# A nanobody against a DUF1905 protein

The target was a DUF1905 domain-containing protein from the archaeal order Sulfolobales. The site comprised several strands and adjoining loops, where lysines and arginines lay among leucines, prolines and a phenylalanine.

Target sequence: MMELQQVVIPKITVSKMRKKSGELYYTYLPQSFTAYLEGKKWNVIATVNDKEVPLGPRSPFRHGRNLIITLPLAYKDLWESLLGKEIDLIFLKI

The binder was a nanobody of 121 residues, which met this site with its three variable loops (CDR1, CDR2 and CDR3) and some framework.

Starting sequence: EVQLVESGGGLVQPGGSLRLSCAASGFTIDIGIMGWFRQAPGQEREFVAAIFTDEGVTDYSDSAEGRFTISRDNAKNTVYLQMNSLKPEDTGVYFCARLLDNGDYDEADVWGQGTQVTVSS

The predicted pose of the binder on its target:
Amino acid sequence: MMELQQVVIPKITVSKMRKKSGELYYTYLPQSFTAYLEGKKWNVIATVNDKEVPLGPRSPFRHGRNLIITLPLAYKDLWESLLGKEIDLIFLKI
Amino acid sequence: EVQLVESGGGLVQPGGSLRLSCAASGFTIDIGIMGWFRQAPGQEREFVAAIFTDEGVTDYSDSAEGRFTISRDNAKNTVYLQMNSLKPEDTGVYFCARLLDNGDYDEADVWGQGTQVTVSS
Repeated sequence: MMELQQVVIPKITVSKMRKKSGELYYTYLPQSFTAYLEGKKWNVIATVNDKEVPLGPRSPFRHGRNLIITLPLAYKDLWESLLGKEIDLIFLKI
Repeated sequence: EVQLVESGGGLVQPGGSLRLSCAASGFTIDIGIMGWFRQAPGQEREFVAAIFTDEGVTDYSDSAEGRFTISRDNAKNTVYLQMNSLKPEDTGVYFCARLLDNGDYDEADVWGQGTQVTVSS
């Protein structure tokens, strides 16, 4: 089986959810990528206004029928400014 | 062989405290969701607490909020549940789990064997 070295997911929306200790920022991942992404760690890079923001190693989580990936709180002000707006994500095989 | 092993359960009086530990082996806990669940005799297993280990964000059931604290120590590959102000209704077997879902916390792919907590006078 050929294994992908990277997956590029364009035009995904920045969202947040409230948990008891605070807020998480995240994006939904398209179901078509579930087989390639699920169950693995990836080095993830966000492209925001043509600039790359490295997110570090991350793993998808399930939310209902979809996968999500969290966005690091180190860039909380950036994600807050991007709520409801689209970014691209690059998943690099570790 | 992925495993979770709980410890720290026991018998305690109402108002007392216990600290549960969950040692993970076969994987690292530093990126993912880890959780605690409990099951009283004759009841369905219920969610207690979860931690998103990458960002340190925690979530709790209504009954646990304010009394229990979930935490992790990545260097020891261990998750903890500090339980304070214990009540008889907290009695049950407490399970550690690796969660796949952050919504209802209803899907896990690894479960521990459980540790008994008994709160009674």

Numbering is sequential along each chain and follows no antibody scheme. The structures, and the binding changes judged from them, were computed rather than measured. Each trial mutated the best design so far, the incumbent.

## CDR2 and the target's lysine pair

Trial 1 changed phenylalanine 52 to leucine and aspartate 59 to asparagine. Phe52 had rested against target Lys19, Leu24 and Phe61, while Asp59 had made a salt bridge with target Lys19 and a hydrogen bond to the Lys20 backbone. Relative to the incumbent, the pair was predicted to bind far worse. No reliable bound arrangement emerged. Losing the ring, the charge or both could have been responsible.

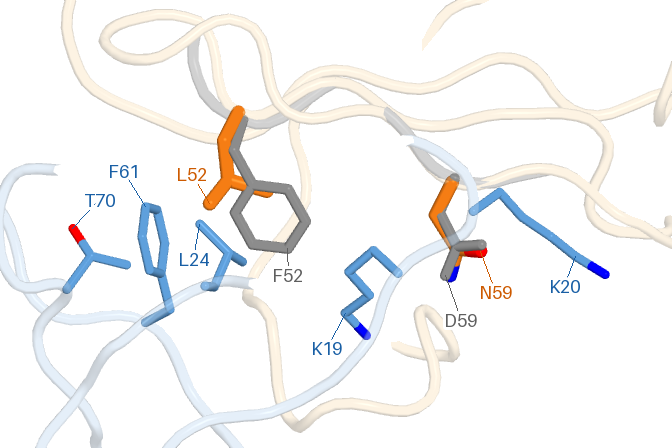
Phenylalanine 52 to leucine and aspartate 59 to asparagine, overlaid on the earlier pose near target Lys19, Lys20, Leu24 and Phe61, with old side chains gray, new ones orange and target residues blue. In every panel, a dashed line is a polar contact in that particular model; the text goes by what most predictions agree on, which may be fewer bonds.

Trial 2 changed only aspartate 59 to histidine, again replacing the acidic partner of target Lys19. The prediction was a much worse binder, which could not be placed with confidence. A bulkier, mostly neutral ring was presumably a poor substitute for a carboxylate beside lysine.

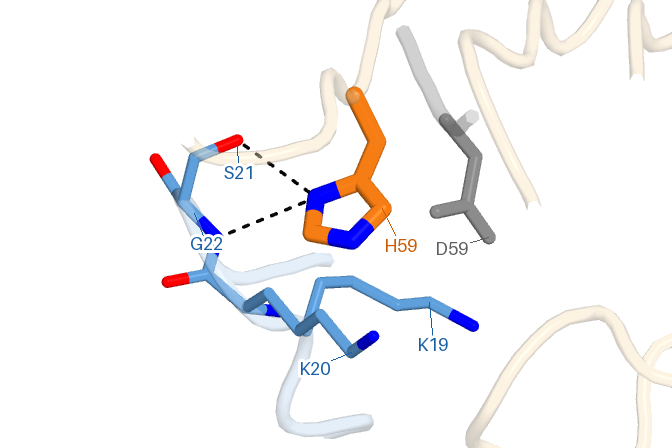
Aspartate 59 to histidine, beside target Lys19, Lys20 and Ser21.

Trial 3 changed threonine 58 to alanine. Thr58 had hydrogen-bonded to target Lys20 and Ser21 through its backbone, and to Ser21 through its hydroxyl. Predicted affinity rose, and the variant became the incumbent. Ala58 kept the backbone bonds, suggesting that the hydroxyl was dispensable, although the contacts did not explain why removing it helped.

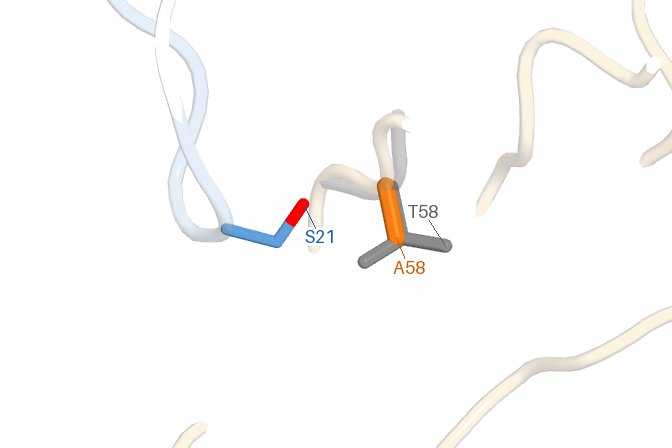
Threonine 58 to alanine, beside target Ser21.

Trial 4 changed valine 57 to tyrosine, where the valine had nestled against target Lys19 and Leu24. After this mutation, the binder was expected to bind far more loosely. Its position on the target became uncertain, perhaps because the large ring could not fit a space suited to valine.

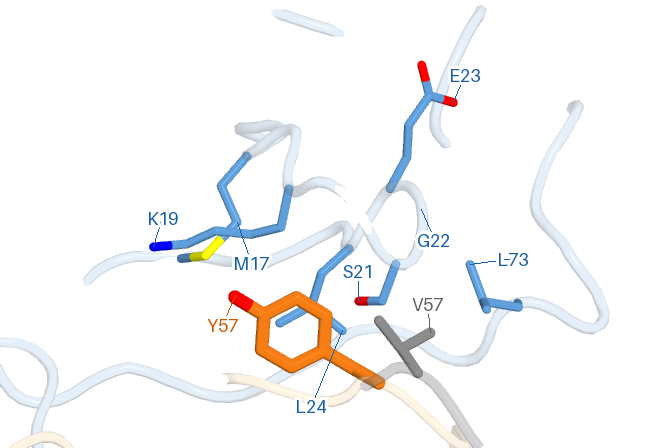
Valine 57 to tyrosine, among target Met17, Lys19, Leu24 and Leu73.

## Around the target's arginines and Phe61

Trial 5 changed glutamate 55 to tryptophan in CDR2 and aspartate 101 to glutamine in CDR3. Glu55 had formed a salt bridge with target Arg58, touched Leu24, Pro72 and Leu73, and hydrogen-bonded to the Leu73 backbone. Asp101 had lain against target Arg62. The mutations made the nanobody a far poorer predicted binder, with no dependable model of the complex. Removing acids beside arginines was a plausible cause, but neither mutation was isolated.

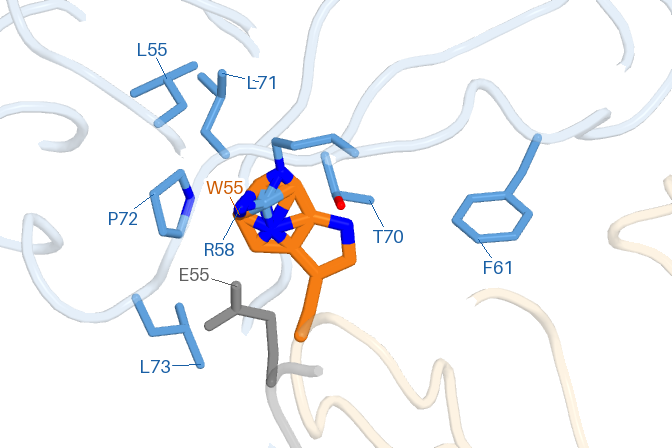
Glutamate 55 to tryptophan, near target Arg58, Pro72 and Leu73.

Trial 6 changed isoleucine 33 to valine, shortening a CDR1 side chain that touched target Phe61. Relative to the incumbent, it was predicted to bind about the same, and was not kept. Val33 still reached the ring, and the backbone of binder Tyr60 gained a hydrogen bond to target Lys20. Isoleucine's extra carbon apparently added little.

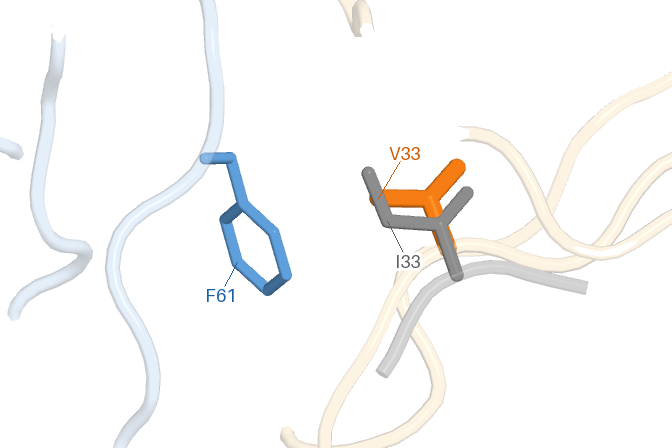
Isoleucine 33 to valine, beside target Phe61.

Trial 7 changed aspartate 101 to proline and tyrosine 105 to arginine, both in CDR3. Asp101 had contacted target Arg62, and Tyr105 had hydrogen-bonded to target Lys19. The computed result was a much worse binder with no trustworthy placement. Proline may have distorted the loop, or the new arginine may have been repelled by this basic surface.

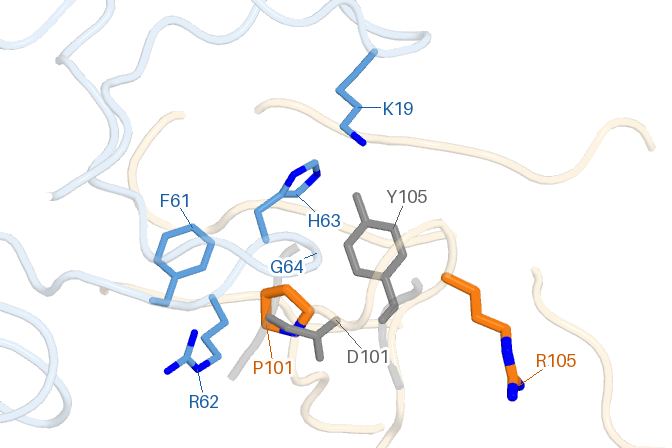
Aspartate 101 to proline and tyrosine 105 to arginine, near target Lys19, Arg62 and His63.

Trial 8 combined isoleucine 33 to valine with leucine 100 to lysine. Ile33 had touched target Phe61, while Leu100 in CDR3 had shared a backbone hydrogen bond with target Arg62. Predicted affinity stayed about level, and the incumbent remained. Val33 kept its contact, Lys100 only grazed target Arg62, and the bond from binder Tyr60 to target Lys20 reappeared. The leucine seemed not to be essential.

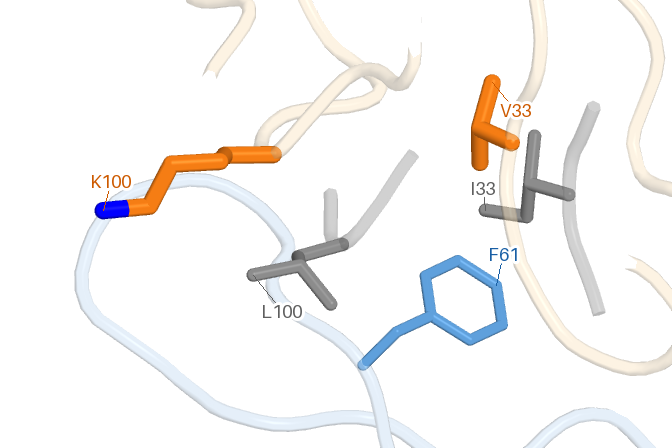
Isoleucine 33 to valine and leucine 100 to lysine, with target Phe61.

Trial 9 changed glutamate 55 to lysine and aspartate 101 to glutamate, altering the partners of target Arg58 and Arg62, respectively. After these mutations, modelled binding was far looser, and no convincing complex formed. Reversing the charge beside Arg58 was the likelier cause, though the longer acid at binder position 101 could have contributed.

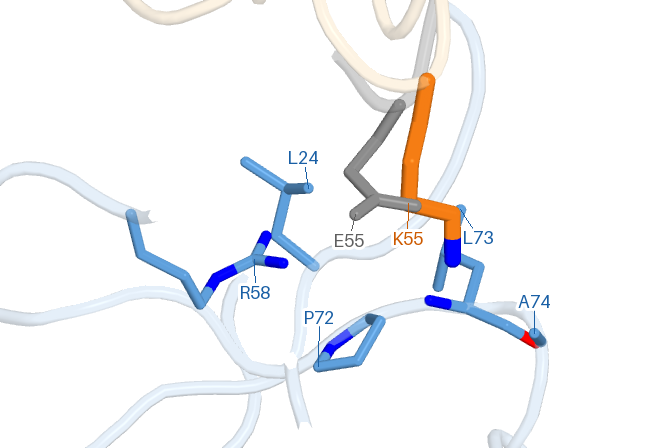
Glutamate 55 to lysine, overlaid on the earlier pose near target Leu24, Arg58, Pro72 and Leu73.

Trial 10 changed leucine 100 to serine and tyrosine 105 to leucine. The old residues had hydrogen-bonded to the target's Arg62 backbone and Lys19, respectively. The pair made the nanobody a far poorer predicted binder than the incumbent. Neither new residue held a steady contact. Despite some gains elsewhere, binder Asp59 lost its salt bridge with target Lys19, and binder Asn102 its hydrogen bond to target His63. Since position 100 had tolerated lysine, suspicion fell more on losing the tyrosine, without proof.

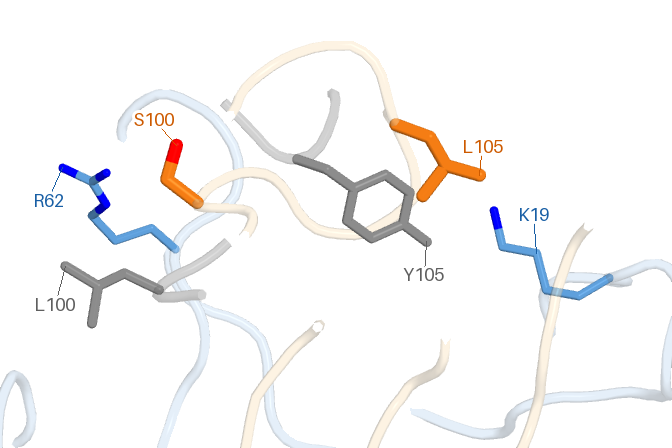
Leucine 100 to serine and tyrosine 105 to leucine, near target Lys19 and Arg62.

## CDR1 and the middle of CDR3

Trial 11 changed isoleucine 31 to threonine and glycine 103 to serine. Ile31 had lain against target Lys41, Pro57, Arg58 and Ser59, whereas Gly103 had only brushed target Arg62 and His63. Predicted affinity rose sharply, and both mutations were carried forward. Thr31 retained most of the packing and hydrogen-bonded to target Ser59, while Ser103 bonded to the backbone of target Gly64. Each small hydroxyl-bearing residue had found a polar partner, so either or both could have produced the gain.

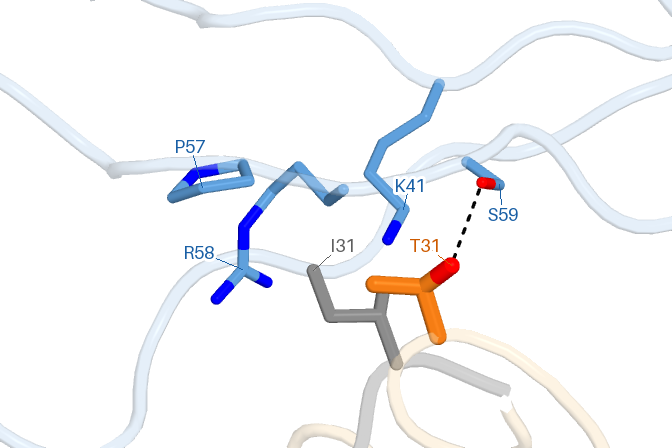
Isoleucine 31 to threonine, among target Lys41, Pro57, Arg58 and Ser59.

Trial 12 changed asparagine 102 to leucine and serine 103 to asparagine. Asn102 had hydrogen-bonded to target Lys19, Arg62 and His63, and Ser103 to target Gly64. The prediction was essentially no change in binding, so the incumbent stayed. Leu102 kept the backbone bond to target Arg62 and settled against Met17, His63 and Ile68, while binder Asn103 also touched target His63. Nonpolar packing may have compensated for the lost hydrogen bonds.

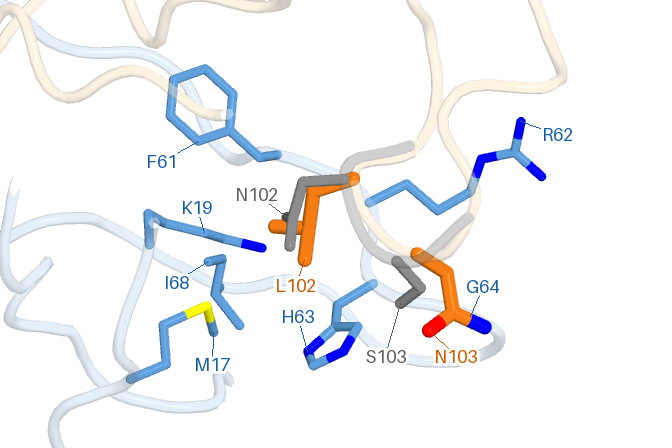
Asparagine 102 to leucine and serine 103 to asparagine, near target Met17, Arg62, His63 and Ile68.

Trial 13 changed glycine 32 to serine and aspartate 104 to asparagine. Gly32 had scarcely reached target Phe61, and Asp104 had made no lasting contact. Computed affinity went up, giving a new incumbent. The new residues engaged the target no more than the old, although binder Phe52 now also touched target Thr70. Their own contacts left the gain unexplained; an indirect effect on loop shape was possible.

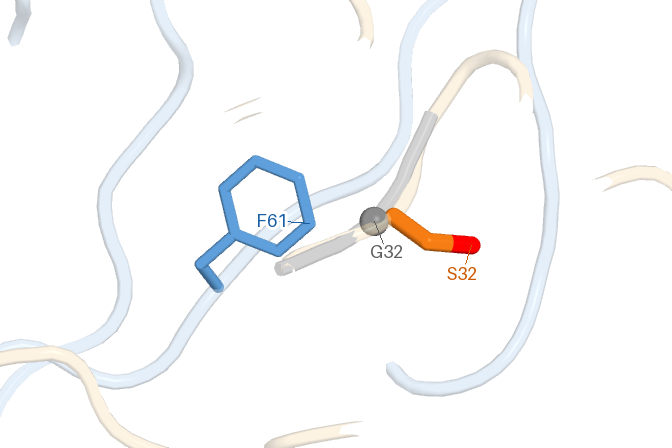
Glycine 32 to serine, near target Phe61.

## The strand surface and its flanking loops

Trial 14 changed isoleucine 33 to leucine and aspartate 101 to alanine, at the contacts with target Phe61 and Arg62. Afterwards, the binder was expected to hold much more loosely. Both contacts survived, and Ala101 added a backbone hydrogen bond with target Arg62. However, target Lys19 lost its packing with binder Phe52 and its bond to the binder's Asn102 backbone. Either mutation might have shifted the neighbouring loops.

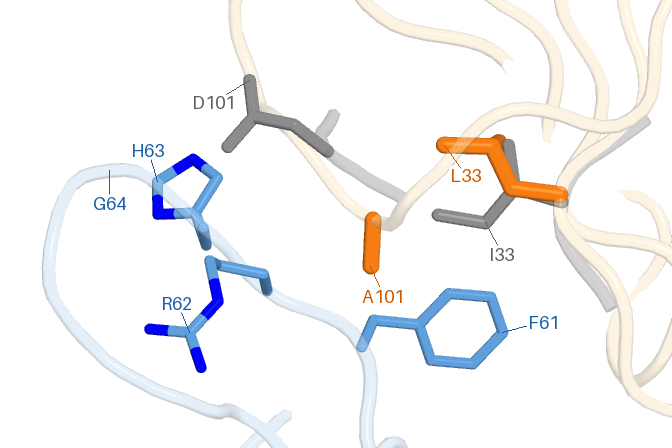
Isoleucine 33 to leucine and aspartate 101 to alanine, near target Phe61 and Arg62.

Trial 15 changed valine 57 to leucine and aspartate 59 to glutamate. Val57 had touched target Lys19 and Leu24, and Asp59 had paired with that lysine's charge. The mutations made a far poorer binder in the prediction. Leu57 left target Lys19 and lay against Gly22, Glu23, Leu24 and Leu73. Glu59 still touched the lysine but formed no salt bridge. Each side chain kept its character while growing by one carbon, suggesting that length mattered at one or both positions.

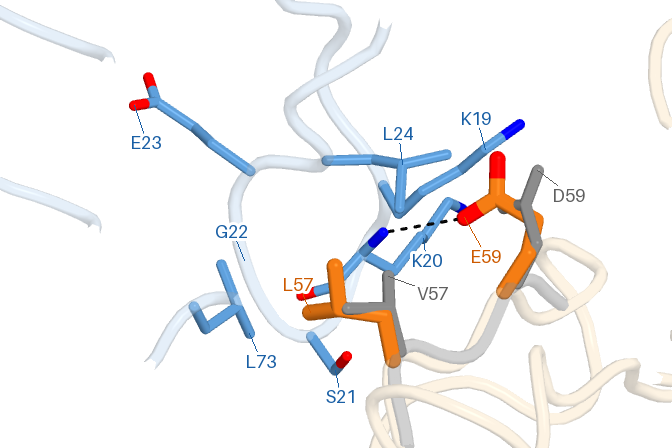
Valine 57 to leucine and aspartate 59 to glutamate, near target Lys19 through Leu24 and Leu73.

Trial 16 changed glutamate 55 to phenylalanine, replacing the acid that engaged target Arg58 and the Leu73 backbone. Relative to the incumbent, it was predicted to bind far worse. Phe55 preserved the packing against target Leu24, Pro72 and Leu73 but made neither polar interaction, and binder Thr31 and Phe52 also lost contacts. Consistent with the tryptophan and lysine variants, this position appeared to need its carboxylate.

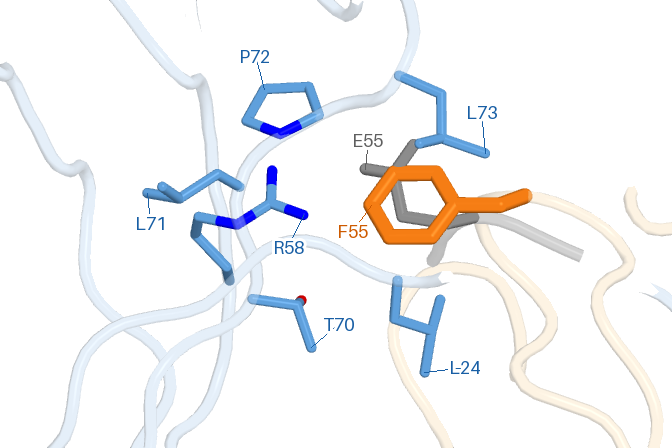
Glutamate 55 to phenylalanine, among target Leu24, Arg58, Pro72 and Leu73.

## The interface as a whole

The best design came from trial 13 and was predicted to bind far better than the start, with a confidently modelled interface. It carried isoleucine 31 to threonine, glycine 32 to serine, threonine 58 to alanine, glycine 103 to serine and aspartate 104 to asparagine.

Final sequence: EVQLVESGGGLVQPGGSLRLSCAASGFTIDTSIMGWFRQAPGQEREFVAAIFTDEGVADYSDSAEGRFTISRDNAKNTVYLQMNSLKPEDTGVYFCARLLDNSNYDEADVWGQGTQVTVSS

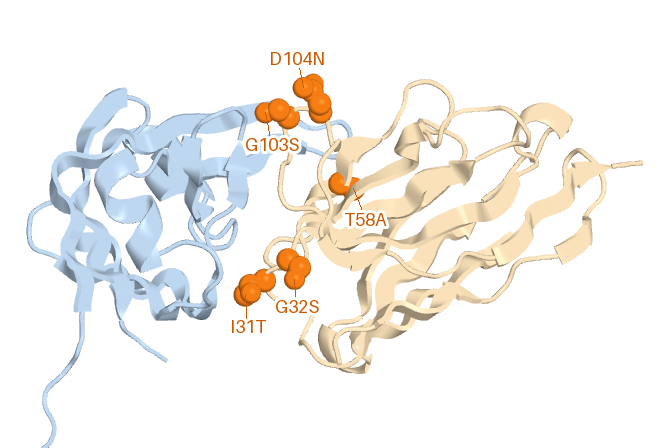
The final complex, with the target pale blue, the binder pale orange and side chains that differ from the start as orange spheres.

The predictions favored a binder that met this basic site with precisely placed acids. The clearest cases were Glu55 against target Arg58 and Asp59 against target Lys19. Binder Asp30, Asp54, Asp62 and Glu65 made further salt bridges but were never varied. Nonpolar contact came from the binder's aromatic Phe52, compact Val57 and either isoleucine or valine at 33, which together covered target Lys19, Leu24 and Phe61.

Around that core, the predictions favored alanine at binder position 58, where the backbone did the bonding, along with two pairs: threonine at 31 with serine at 103, and serine at 32 with asparagine at 104. Positions 100 and 102 allowed some latitude. Every variant replacing Asp101 or Tyr105 fared much worse, though always alongside another mutation, so retaining both was the cautious choice. The changes to avoid, on these predictions, were removing the acid at 55 or 59, adding bulk at 57, and lengthening 57 and 59 together.